Q: The target is a dirigent protein from the BOP clade, possibly a single domain of it: MHDVLTGATPTAVQVLNGPGGHFGDTIVIDDVLTATASRSSSAVGRAMGQYIWASAGNPELLVSMEVVLTSGPYAGSSVTVVGRDDIGAPVRELSVVGGTGQFRMATGYVLWKTVSLDHPNAVLELDVYVNP
The starting binder is an antibody Fv: VH: DVQLQESGPSLVKPSQTLSLTCSVTGDSVTSRWWSWIRKFPGNRLEYMGYVDSDGDTRYNPSLKSRISITRDTSKNQYYLDLNSVTTEDTATYYCANNNGDYWGQGTLVTVSA VL: DIVLTQSPATLSVTPGNSVSLSCRASQSVGYYLHWYQQKSHESPRLLIKAAVTRVSGIPSRFSGSGSGTDFTLSINSVETEDFGMYFCQQIDARPRTFGGGTKLEIK

The two are predicted to dock like this:
């Protein structure tokens, strides 16, 4: 997952500025998912949604996104992912709260890691576990 | 576990190119972003730059005309080249992942006539 | 470049006492600040990420606080193994920069 806020072709944009510090800042994303950390590796999906700085005293985000597969046997199917992202934690767990297509009525979880960071840009790894 | 080790000459003459190698074990050089940092005498640390998972680089502007960071994916290594060195480039050089979780042991490079 | 000013430059402490190390940024860096420990002849060791998050394996006597421009590393009940250099690093703006360091030494 490649989150790019800068340059000519950003994948994320800040749409709201919070009242002070970062609290309330809101970023809309349309990030590419690739098979490896290389952005030139095979695209496997997209993550579309938002994250909101939702803690006044801690570096915590509320993430809401649809993870759509664009290749493989489940191409065109998606999972809905929502959860708390403590950006300082090495691994963050998000909930799979539903899905579409072959993932209709899905449950499960996502383990989310920051692989590399050059703020504001990041590469994130998602391990998605879907209960069939 | 990920391990990093710097290698290269400990003495370089002024105006020459300082060349260092970082050998990475326990992970692929293509799976993370990798950095060079140096520590001058007097305990001043300087972030020099990184190479990303695609081989693209970003450098500290203070070094941009002299620095090159490259990698060899078949050897699982990445490299620092610093051109036209002076005695002010004398420092301990570290390789590290860009997140700062894993560091090499450091190698002292002295620039002296 | 963002300048990080660490104070004091040297801090002498008797083992068992508690200390606080300061890092002040020339402009806001939000939570994008790390703390490192470096002992003599060793590489830097990451202690605290994102101003407040202790890295796995770091003793609980280490804690980080602050955001924006003012940051503190606290060490409760300093042990003899804690003596050495401490650096803050901001990772918010390019280029990343380090503070000048605080030397923690035995009194």
């Amino acid at each position: 997952m490649h989150d790019v806020l800068t340059g000519a072709t950003p994948t994320a944009v800040q749409v709201l500025n919070g009242p002070g510090g970062h609290f309330g800042d809101t970023i809309v994303i349309d990030d590419v998912l690739t098979a490896t950390a290389s952005r030139s590796s095979s695209a496997v999906g997209r993550a579309m949604g938002q994250y909101i700085w939702a803690s006044a005293g801690n570096p915590e985000l509320l993430v809401s996104m649809e993870v759509v597969l664009t290749s493989g046997p489940y191409a065109g199917s998606s999972v809905t992912v929502v959860g708390r992202d403590d950006i300082g934690a090495p691994v963050r767990e998000l909930s799979v709260v539903g899905g579409t297509g072959q993932f209709r009525m899905a449950t499960g979880y996502v383990l989310w890691k920051t692989v590399s960071l050059d703020h504001p840009n990041a590469v994130l790894e998602l391990d998605v576990y879907v209960n069939p | 576990d990920v391990q990093l080790q710097e290698s290269g000459p400990s003495l370089v003459k002024p105006s020459q190119t300082l060349s260092l190698t970082c050998s990475v074990t326990g992970d692929s050089v293509t799976s993370r972003w990798w950095s060079w940092i140096r520590k001058f005498p007097g305990n001043r640390l300087e972030y020099m730059g990184y190479v990303d998972s695609d081989g693209d680089t970003r450098y500290n502007p203070s070094l941009k005309s002299r620095i090159s960071i490259t990698r060899d994916t078949s050897k699982n290594q990445y490299y620092l080249d610093l051109n036209s060195v002076t005695t002010e480039d004398t420092a301990t050089y570290y390789c590290a992942n860009n997140n700062g979780d894993y560091w090499g042991q450091g190698t002292l490079v002295t620039v002296s006539a | 470049d963002i300048v990080l000013t660490q104070s004091p430059a040297t801090l002498s402490v008797t083992p068992g006492n508690s200390v606080s190390l300061s890092c002040r940024a020339s402009q806001s860096v939000g939570y994008y600040l790390h703390w490192y420990q470096q002992k003599s002849h060793e590489s830097p060791r990451l202690l605290i990420k994102a101003a407040v998050t202790r890295v796995s394996g770091i003793p609980s006597r280490f804690s980080g606080s602050g955001s924006g421009t003012d940051f503190t590393l606290s060490i409760n009940s300093v042990e003899t193994e804690d003596f050495g250099m401490y650096f803050c690093q901001q990772i918010d703006a390019r280029p990343r920069t380090f503070g000048g360091g605080t030397k923690l030494e035995i009194k």
Where do they meet?

A: The Fv covers the target's strand from Val115 to Asp118 and neighbouring loops around Arg39, Pro59, Gly88 and His119. Numbering is sequential along each chain; binder residues carry VH or VL, and unlabelled ones are the target's. All structures and outcomes here are model predictions, and experiments might show otherwise.

Q: What does the first trial, VL p.Arg94His, do?

A: It ranks about level with the start, which remains the current lead. Histidine gives up arginine's salt bridge and backbone hydrogen bond to Asp118. New contacts, VL Tyr31 with Trp53 and VL Asp92 with His119, may compensate.

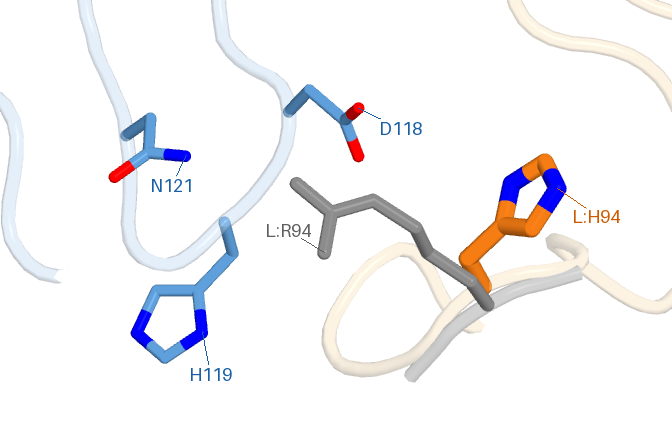
VL p.Arg94His near Asp118 and His119, with the old side chain gray, the new one orange and target residues blue. Each close-up shows one of several predicted models, with close polar atoms joined by dashes; a bond that most other predictions lack is treated as absent in the text.

Q: And VH p.Trp33Leu + VH p.Asn99Asp + VL p.Tyr31Phe + VL p.Arg96Tyr?

A: That ranks worse. The original residues hydrogen-bond to Ser116, Val115, Gly57 and Leu117, respectively. The variant has no reliable placement, so no single swap can be blamed.

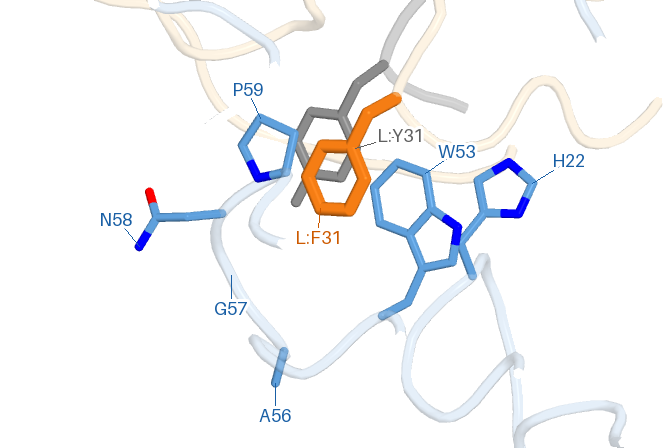
VL p.Tyr31Phe with Trp53, Gly57 and Pro59.

Q: What about VL p.Tyr31Phe alone?

A: The ranking hardly moves. Phenylalanine loses the hydrogen bond to the Gly57 backbone but still lies against Asn58 and Pro59, suggesting the hydroxyl is dispensable.

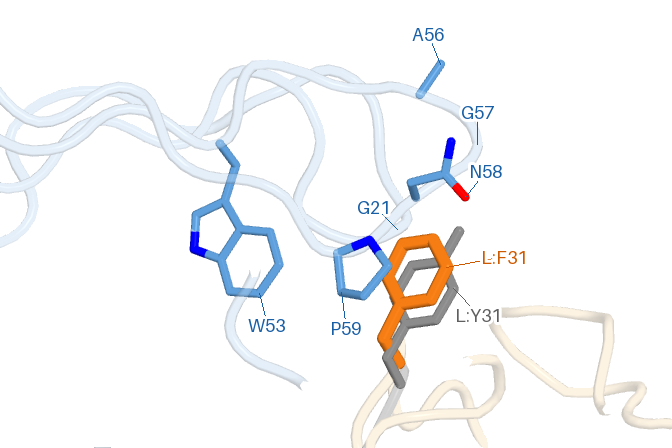
VL p.Tyr31Phe beside Gly57, Asn58 and Pro59.

Q: How does VH p.Trp33Lys + VH p.Asp52Glu + VH p.Asp54Phe + VL p.Thr53Lys fare?

A: By the model, it is far less likely to bind. The swaps alter a ring resting on the strand, two aspartates paired with Arg39, and a threonine against Gly88. No dependable pose emerges to separate their effects.

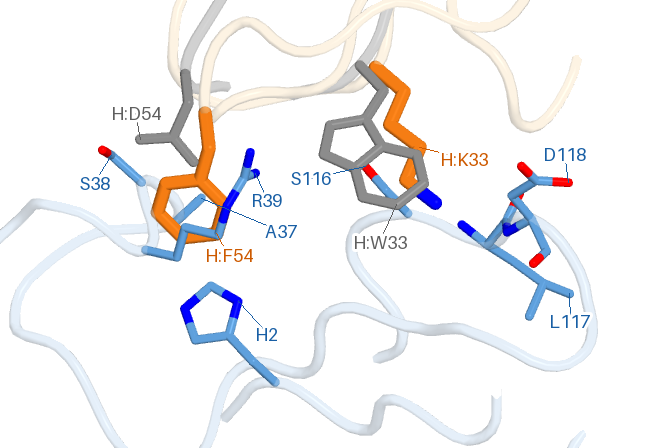
VH p.Trp33Lys + VH p.Asp54Phe near Arg39 and Leu117, with the variant laid onto the earlier design's pose.

Q: What happens with VH p.Ser53Trp?

A: It ranks far worse. This CDR-H2 serine sits against Ala37, where a bulky indole probably cannot fit, though the variant's position is too uncertain to show a clash.

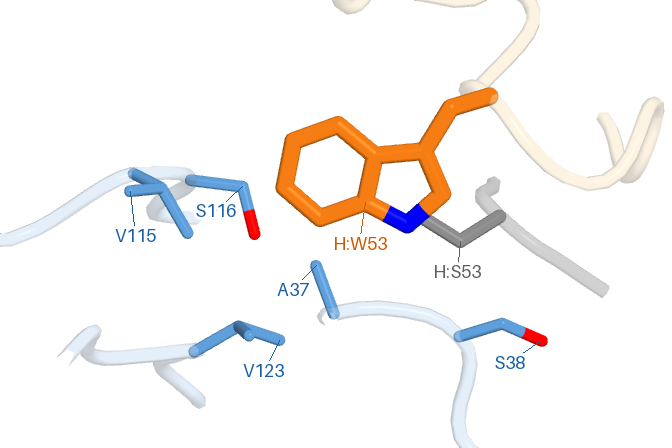
VH p.Ser53Trp near Ala37 and Ser38.

Q: And VH p.Trp33Ser?

A: This one ranks far worse, with no trustworthy pose. The CDR-H1 tryptophan covers Ser116, Leu117, Asp118 and Val123, a surface serine is presumably too small to span.

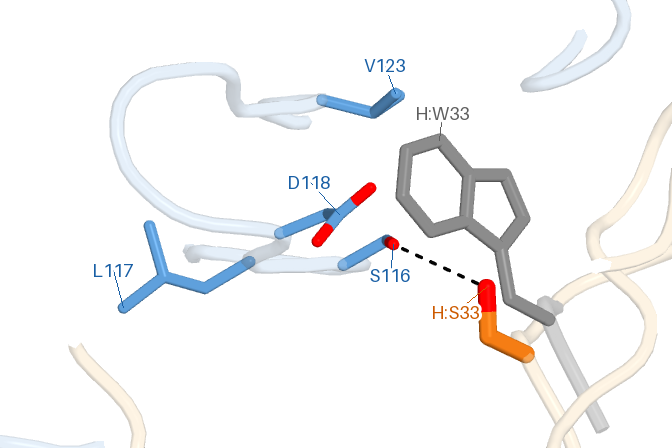
VH p.Trp33Ser facing Ser116, Leu117, Asp118 and Val123.

Q: What comes of VH p.Asn98Ile?

A: It ranks better and becomes the current lead. In CDR-H3, a hydrogen bond to the Leu117 backbone gives way to packing against Ser116 and Asp118. VH Asn99 takes over that bond, so the branched side chain seems to add a snug fit cheaply, although VL Tyr32 loses touch with Leu117.

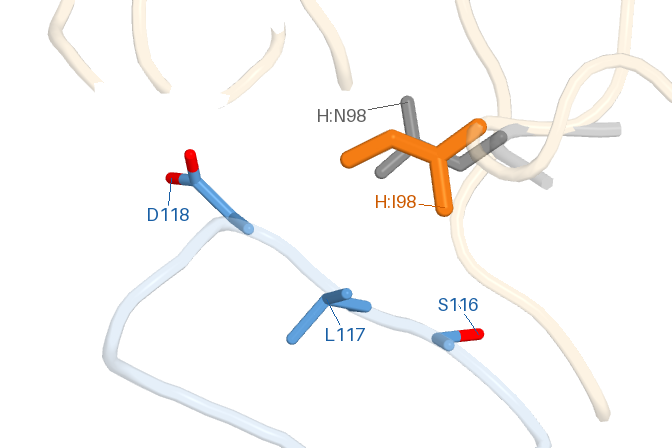
VH p.Asn98Ile beside Ser116, Leu117 and Asp118.

Q: And VH p.Ser31Tyr + VL p.Val52Phe?

A: The pair is more likely to bind, by the model, and both swaps carry forward. Where serine only grazes the target, VH Tyr31 lies on Val115 and reaches Glu125 with a hydrogen bond. VL Phe52 adds Asn58 to valine's Pro59 contact. Either could be responsible.

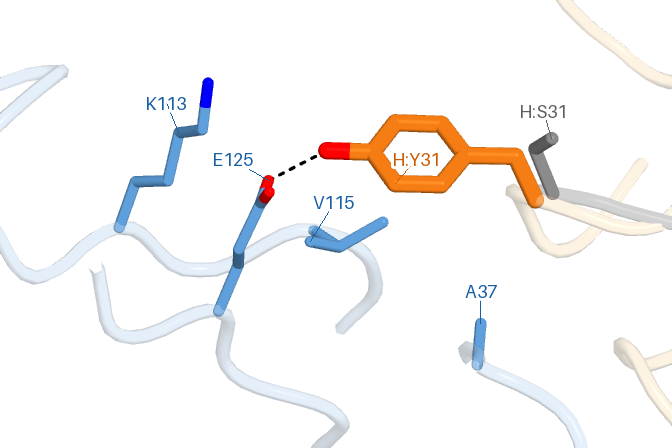
VH p.Ser31Tyr near Val115 and Glu125.

Q: How about VH p.Ile98Tyr + VH p.Asn99Ser + VL p.Phe52Tyr + VL p.Arg94Phe?

A: It ranks far worse than the current lead. The swaps disturb CDR-H3's packing and backbone bonds along the strand, a Pro59 contact and an Asp118 salt bridge. Without a credible pose, the cause stays open.

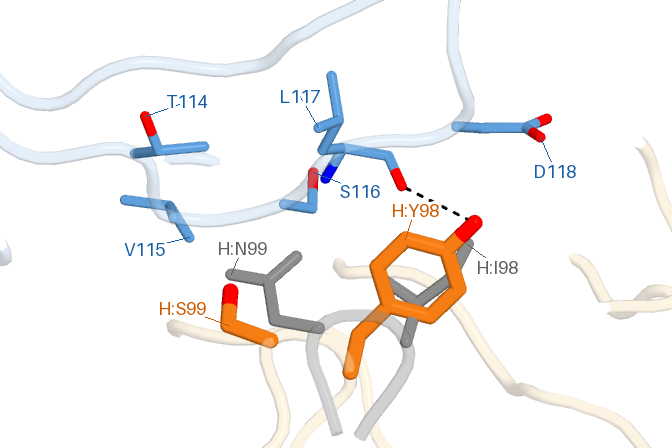
VH p.Ile98Tyr + VH p.Asn99Ser along Thr114 to Asp118.

Q: What does VH p.Trp33Phe + VL p.Tyr31Phe give?

A: Essentially no change in rank, so the current lead stays. VH Phe33 keeps the backbone bond to Ser116 and the packing on Ser116, Asp118 and Val123, so a smaller aromatic ring appears sufficient. VL Phe31 trades the Gly57 bond for contact with His22.

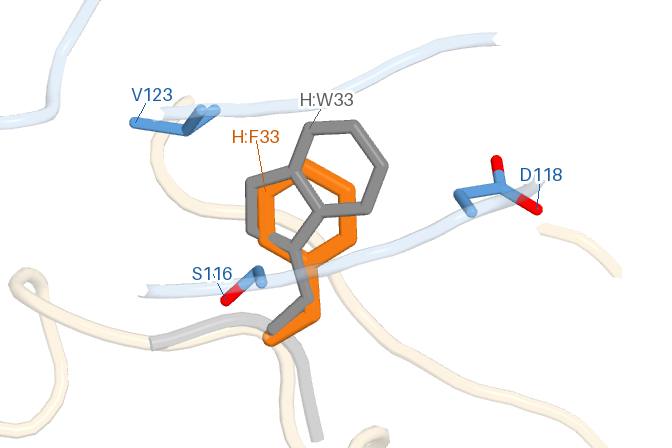
VH p.Trp33Phe against Ser116, Asp118 and Val123.

Q: And VH p.Ser53Pro + VL p.Tyr31Trp?

A: The model makes this far less likely to bind and cannot place it convincingly. Proline might distort CDR-H2 beside Ala37, or tryptophan might crowd the space tyrosine fills by Trp53 and Pro59.

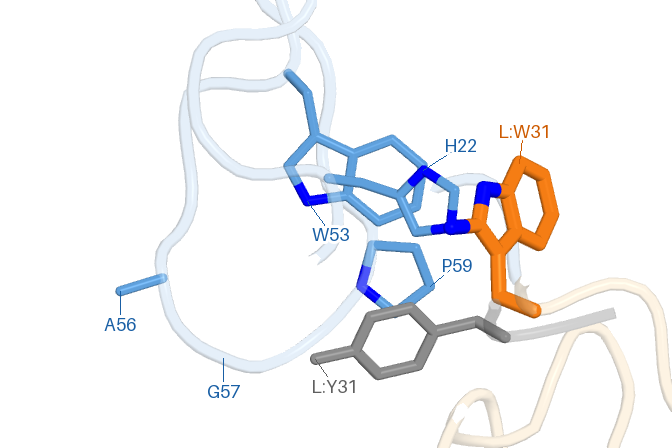
VL p.Tyr31Trp near Trp53, Gly57 and Pro59.

Q: What of VH p.Asn99Asp + VL p.Tyr32Trp + VL p.Ala50Val + VL p.Phe52Val?

A: It ranks better, and the whole set enters the current lead. VL Trp32 keeps tyrosine's hydrogen bond to His119 and extends to Trp53, Ile87 and Leu117, a hydrophobic patch suited to a broad ring. VL Val50 reaches Pro59, which alanine does not, while the restored VL Val52 keeps Pro59 but drops Asn58. VH Asp99 rests on Ser116 and retains the Leu117 backbone bond, losing those to Thr114 and Val115. Fuller hydrophobic packing is a plausible explanation, but no swap is isolated.

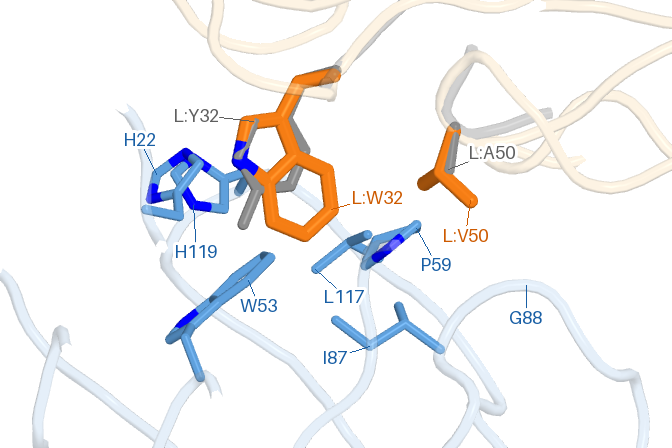
VL p.Tyr32Trp + VL p.Ala50Val among Trp53, Pro59, Ile87, Leu117 and His119.

Q: How does VH p.Asp56Phe + VL p.Tyr31Phe + VL p.Thr53Glu + VL p.Ile91Leu compare?

A: It ranks worse. VH Phe56 forfeits a salt bridge to Arg39, and VL Glu53 brings negative charge close to Asp86; both could hurt. VL Phe31 keeps Asn58 and Pro59, and VL Leu91, like isoleucine, only brushes the target.

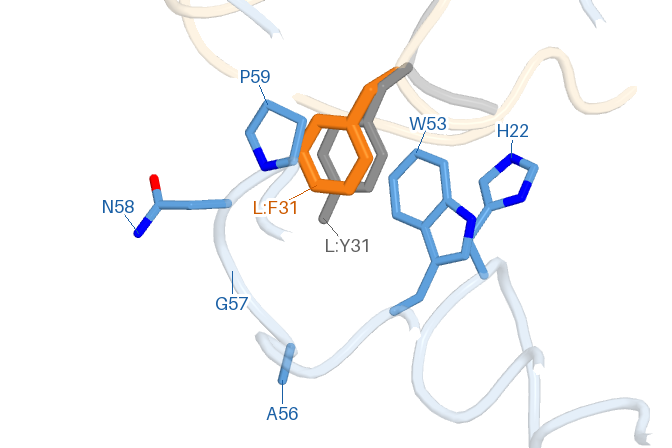
VL p.Tyr31Phe with His22, Gly57, Asn58 and Pro59.

Q: And VH p.Tyr31Asp + VH p.Asp99Arg + VL p.Tyr31Phe + VL p.Ile91Val?

A: This ranks far worse. VH Asp31 loses the Val115 packing and the Glu125 bond, while VH Arg99 leaves Ser116 and Leu117 for the Thr114 backbone. These losses along the strands look the likelier cause, since VL Phe31 is tolerated earlier and VL Val91 remains peripheral.

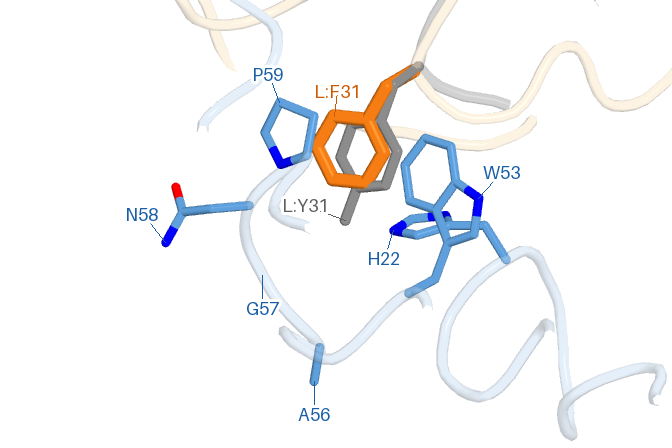
VL p.Tyr31Phe near His22, Trp53 and Pro59.

Q: What about VH p.Asp52Tyr + VH p.Asp54Pro + VH p.Arg58Glu + VL p.Asp92Asn?

A: By the model, it is less likely to bind. VH Tyr52 and VH Pro54 lose hold of the Arg39 loop, VH Glu58 cannot form arginine's salt bridge with Asp118, and VL Asn92 drops the His119 hydrogen bond. Lost charge pairing probably contributes.

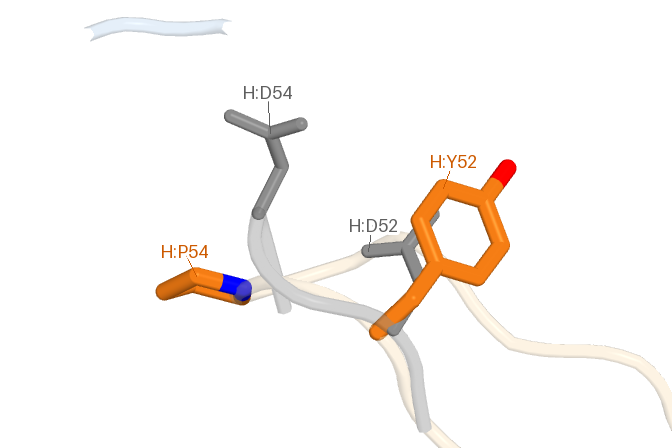
VH p.Asp54Pro + VH p.Asp52Tyr, with the old binder laid onto the new pose and no target residue near enough to draw.

Q: And VH p.Asp52Tyr + VH p.Ser53Thr?

A: The pair ranks worse, despite new hydrogen bonds from VH Tyr52 to Asp118 and from VH Thr53 to the Ala37 backbone. A salt bridge to Arg39 disappears and VH Asp54 loses its bonds to Ser38 and the Arg39 backbone, which seems to outweigh the gains.

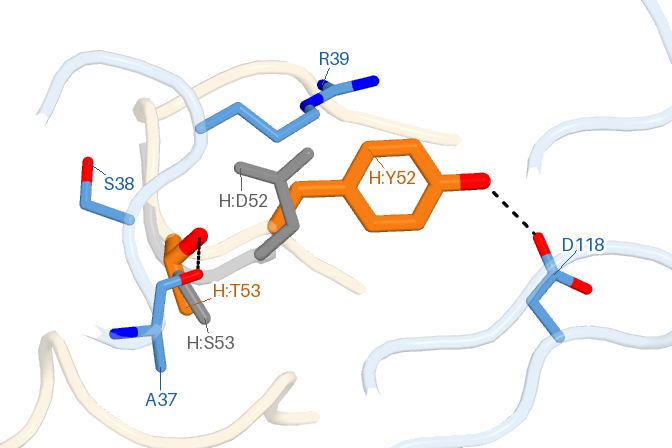
VH p.Ser53Thr + VH p.Asp52Tyr near Ala37, Arg39 and Asp118.

Q: What does VH p.Asp54Trp do?

A: It ranks worse. Aspartate pairs with Arg39 and accepts hydrogen bonds from Ser38, Ser40 and the loop's backbone. Tryptophan merely leans on His2 and Arg39, and VH Asp52 loses its salt bridge too. This polar loop appears to suit a compact carboxylate.

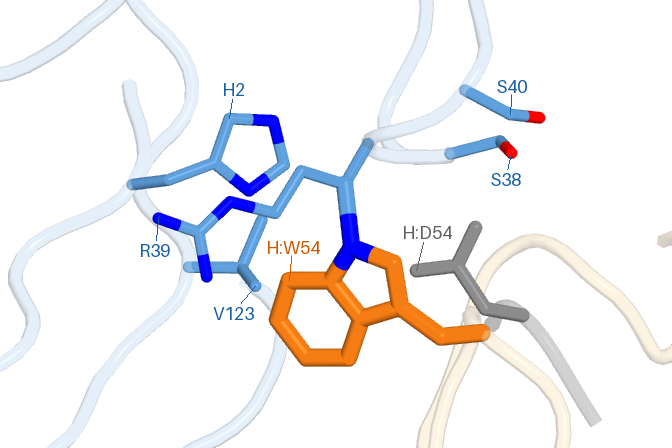
VH p.Asp54Trp near His2, Ser38, Arg39 and Ser40.

Q: Which design is best overall?

A: The current lead, VH p.Ser31Tyr + VH p.Asn98Ile + VH p.Asn99Asp + VL p.Tyr32Trp + VL p.Ala50Val. It ranks far better than the start, with moderate confidence in its predicted interface.
Its sequence: VH: DVQLQESGPSLVKPSQTLSLTCSVTGDSVTYRWWSWIRKFPGNRLEYMGYVDSDGDTRYNPSLKSRISITRDTSKNQYYLDLNSVTTEDTATYYCANIDGDYWGQGTLVTVSA VL: DIVLTQSPATLSVTPGNSVSLSCRASQSVGYWLHWYQQKSHESPRLLIKVAVTRVSGIPSRFSGSGSGTDFTLSINSVETEDFGMYFCQQIDARPRTFGGGTKLEIK

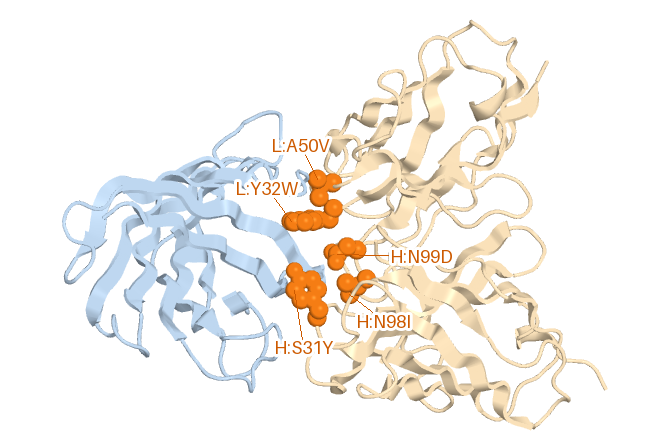
The whole final complex, target pale blue and binder pale orange, with side chains that differ from the start as orange spheres.

Q: What does this target want from a binder?

A: Along its strands, the predictions favor an aromatic ring at VH 33, isoleucine at VH 98 and a hydrogen bond from VH 99 to the Leu117 backbone. At the Arg39 loop, they favor aspartate at VH 54 and small serine at VH 53.

With support only from combined swaps, they also favor aspartates at VH 52 and VH 56, VH Arg58 facing Asp118, VH Tyr31 reaching Glu125, VL Trp32 on the hydrophobic patch and VL Val50 against Pro59. VL 31 accepts tyrosine or phenylalanine.

They disfavor a tiny side chain at VH 33, bulk at VH 53 or VH 54, giving up the salt bridges to Arg39 and, more tentatively, negative charge near Asp86.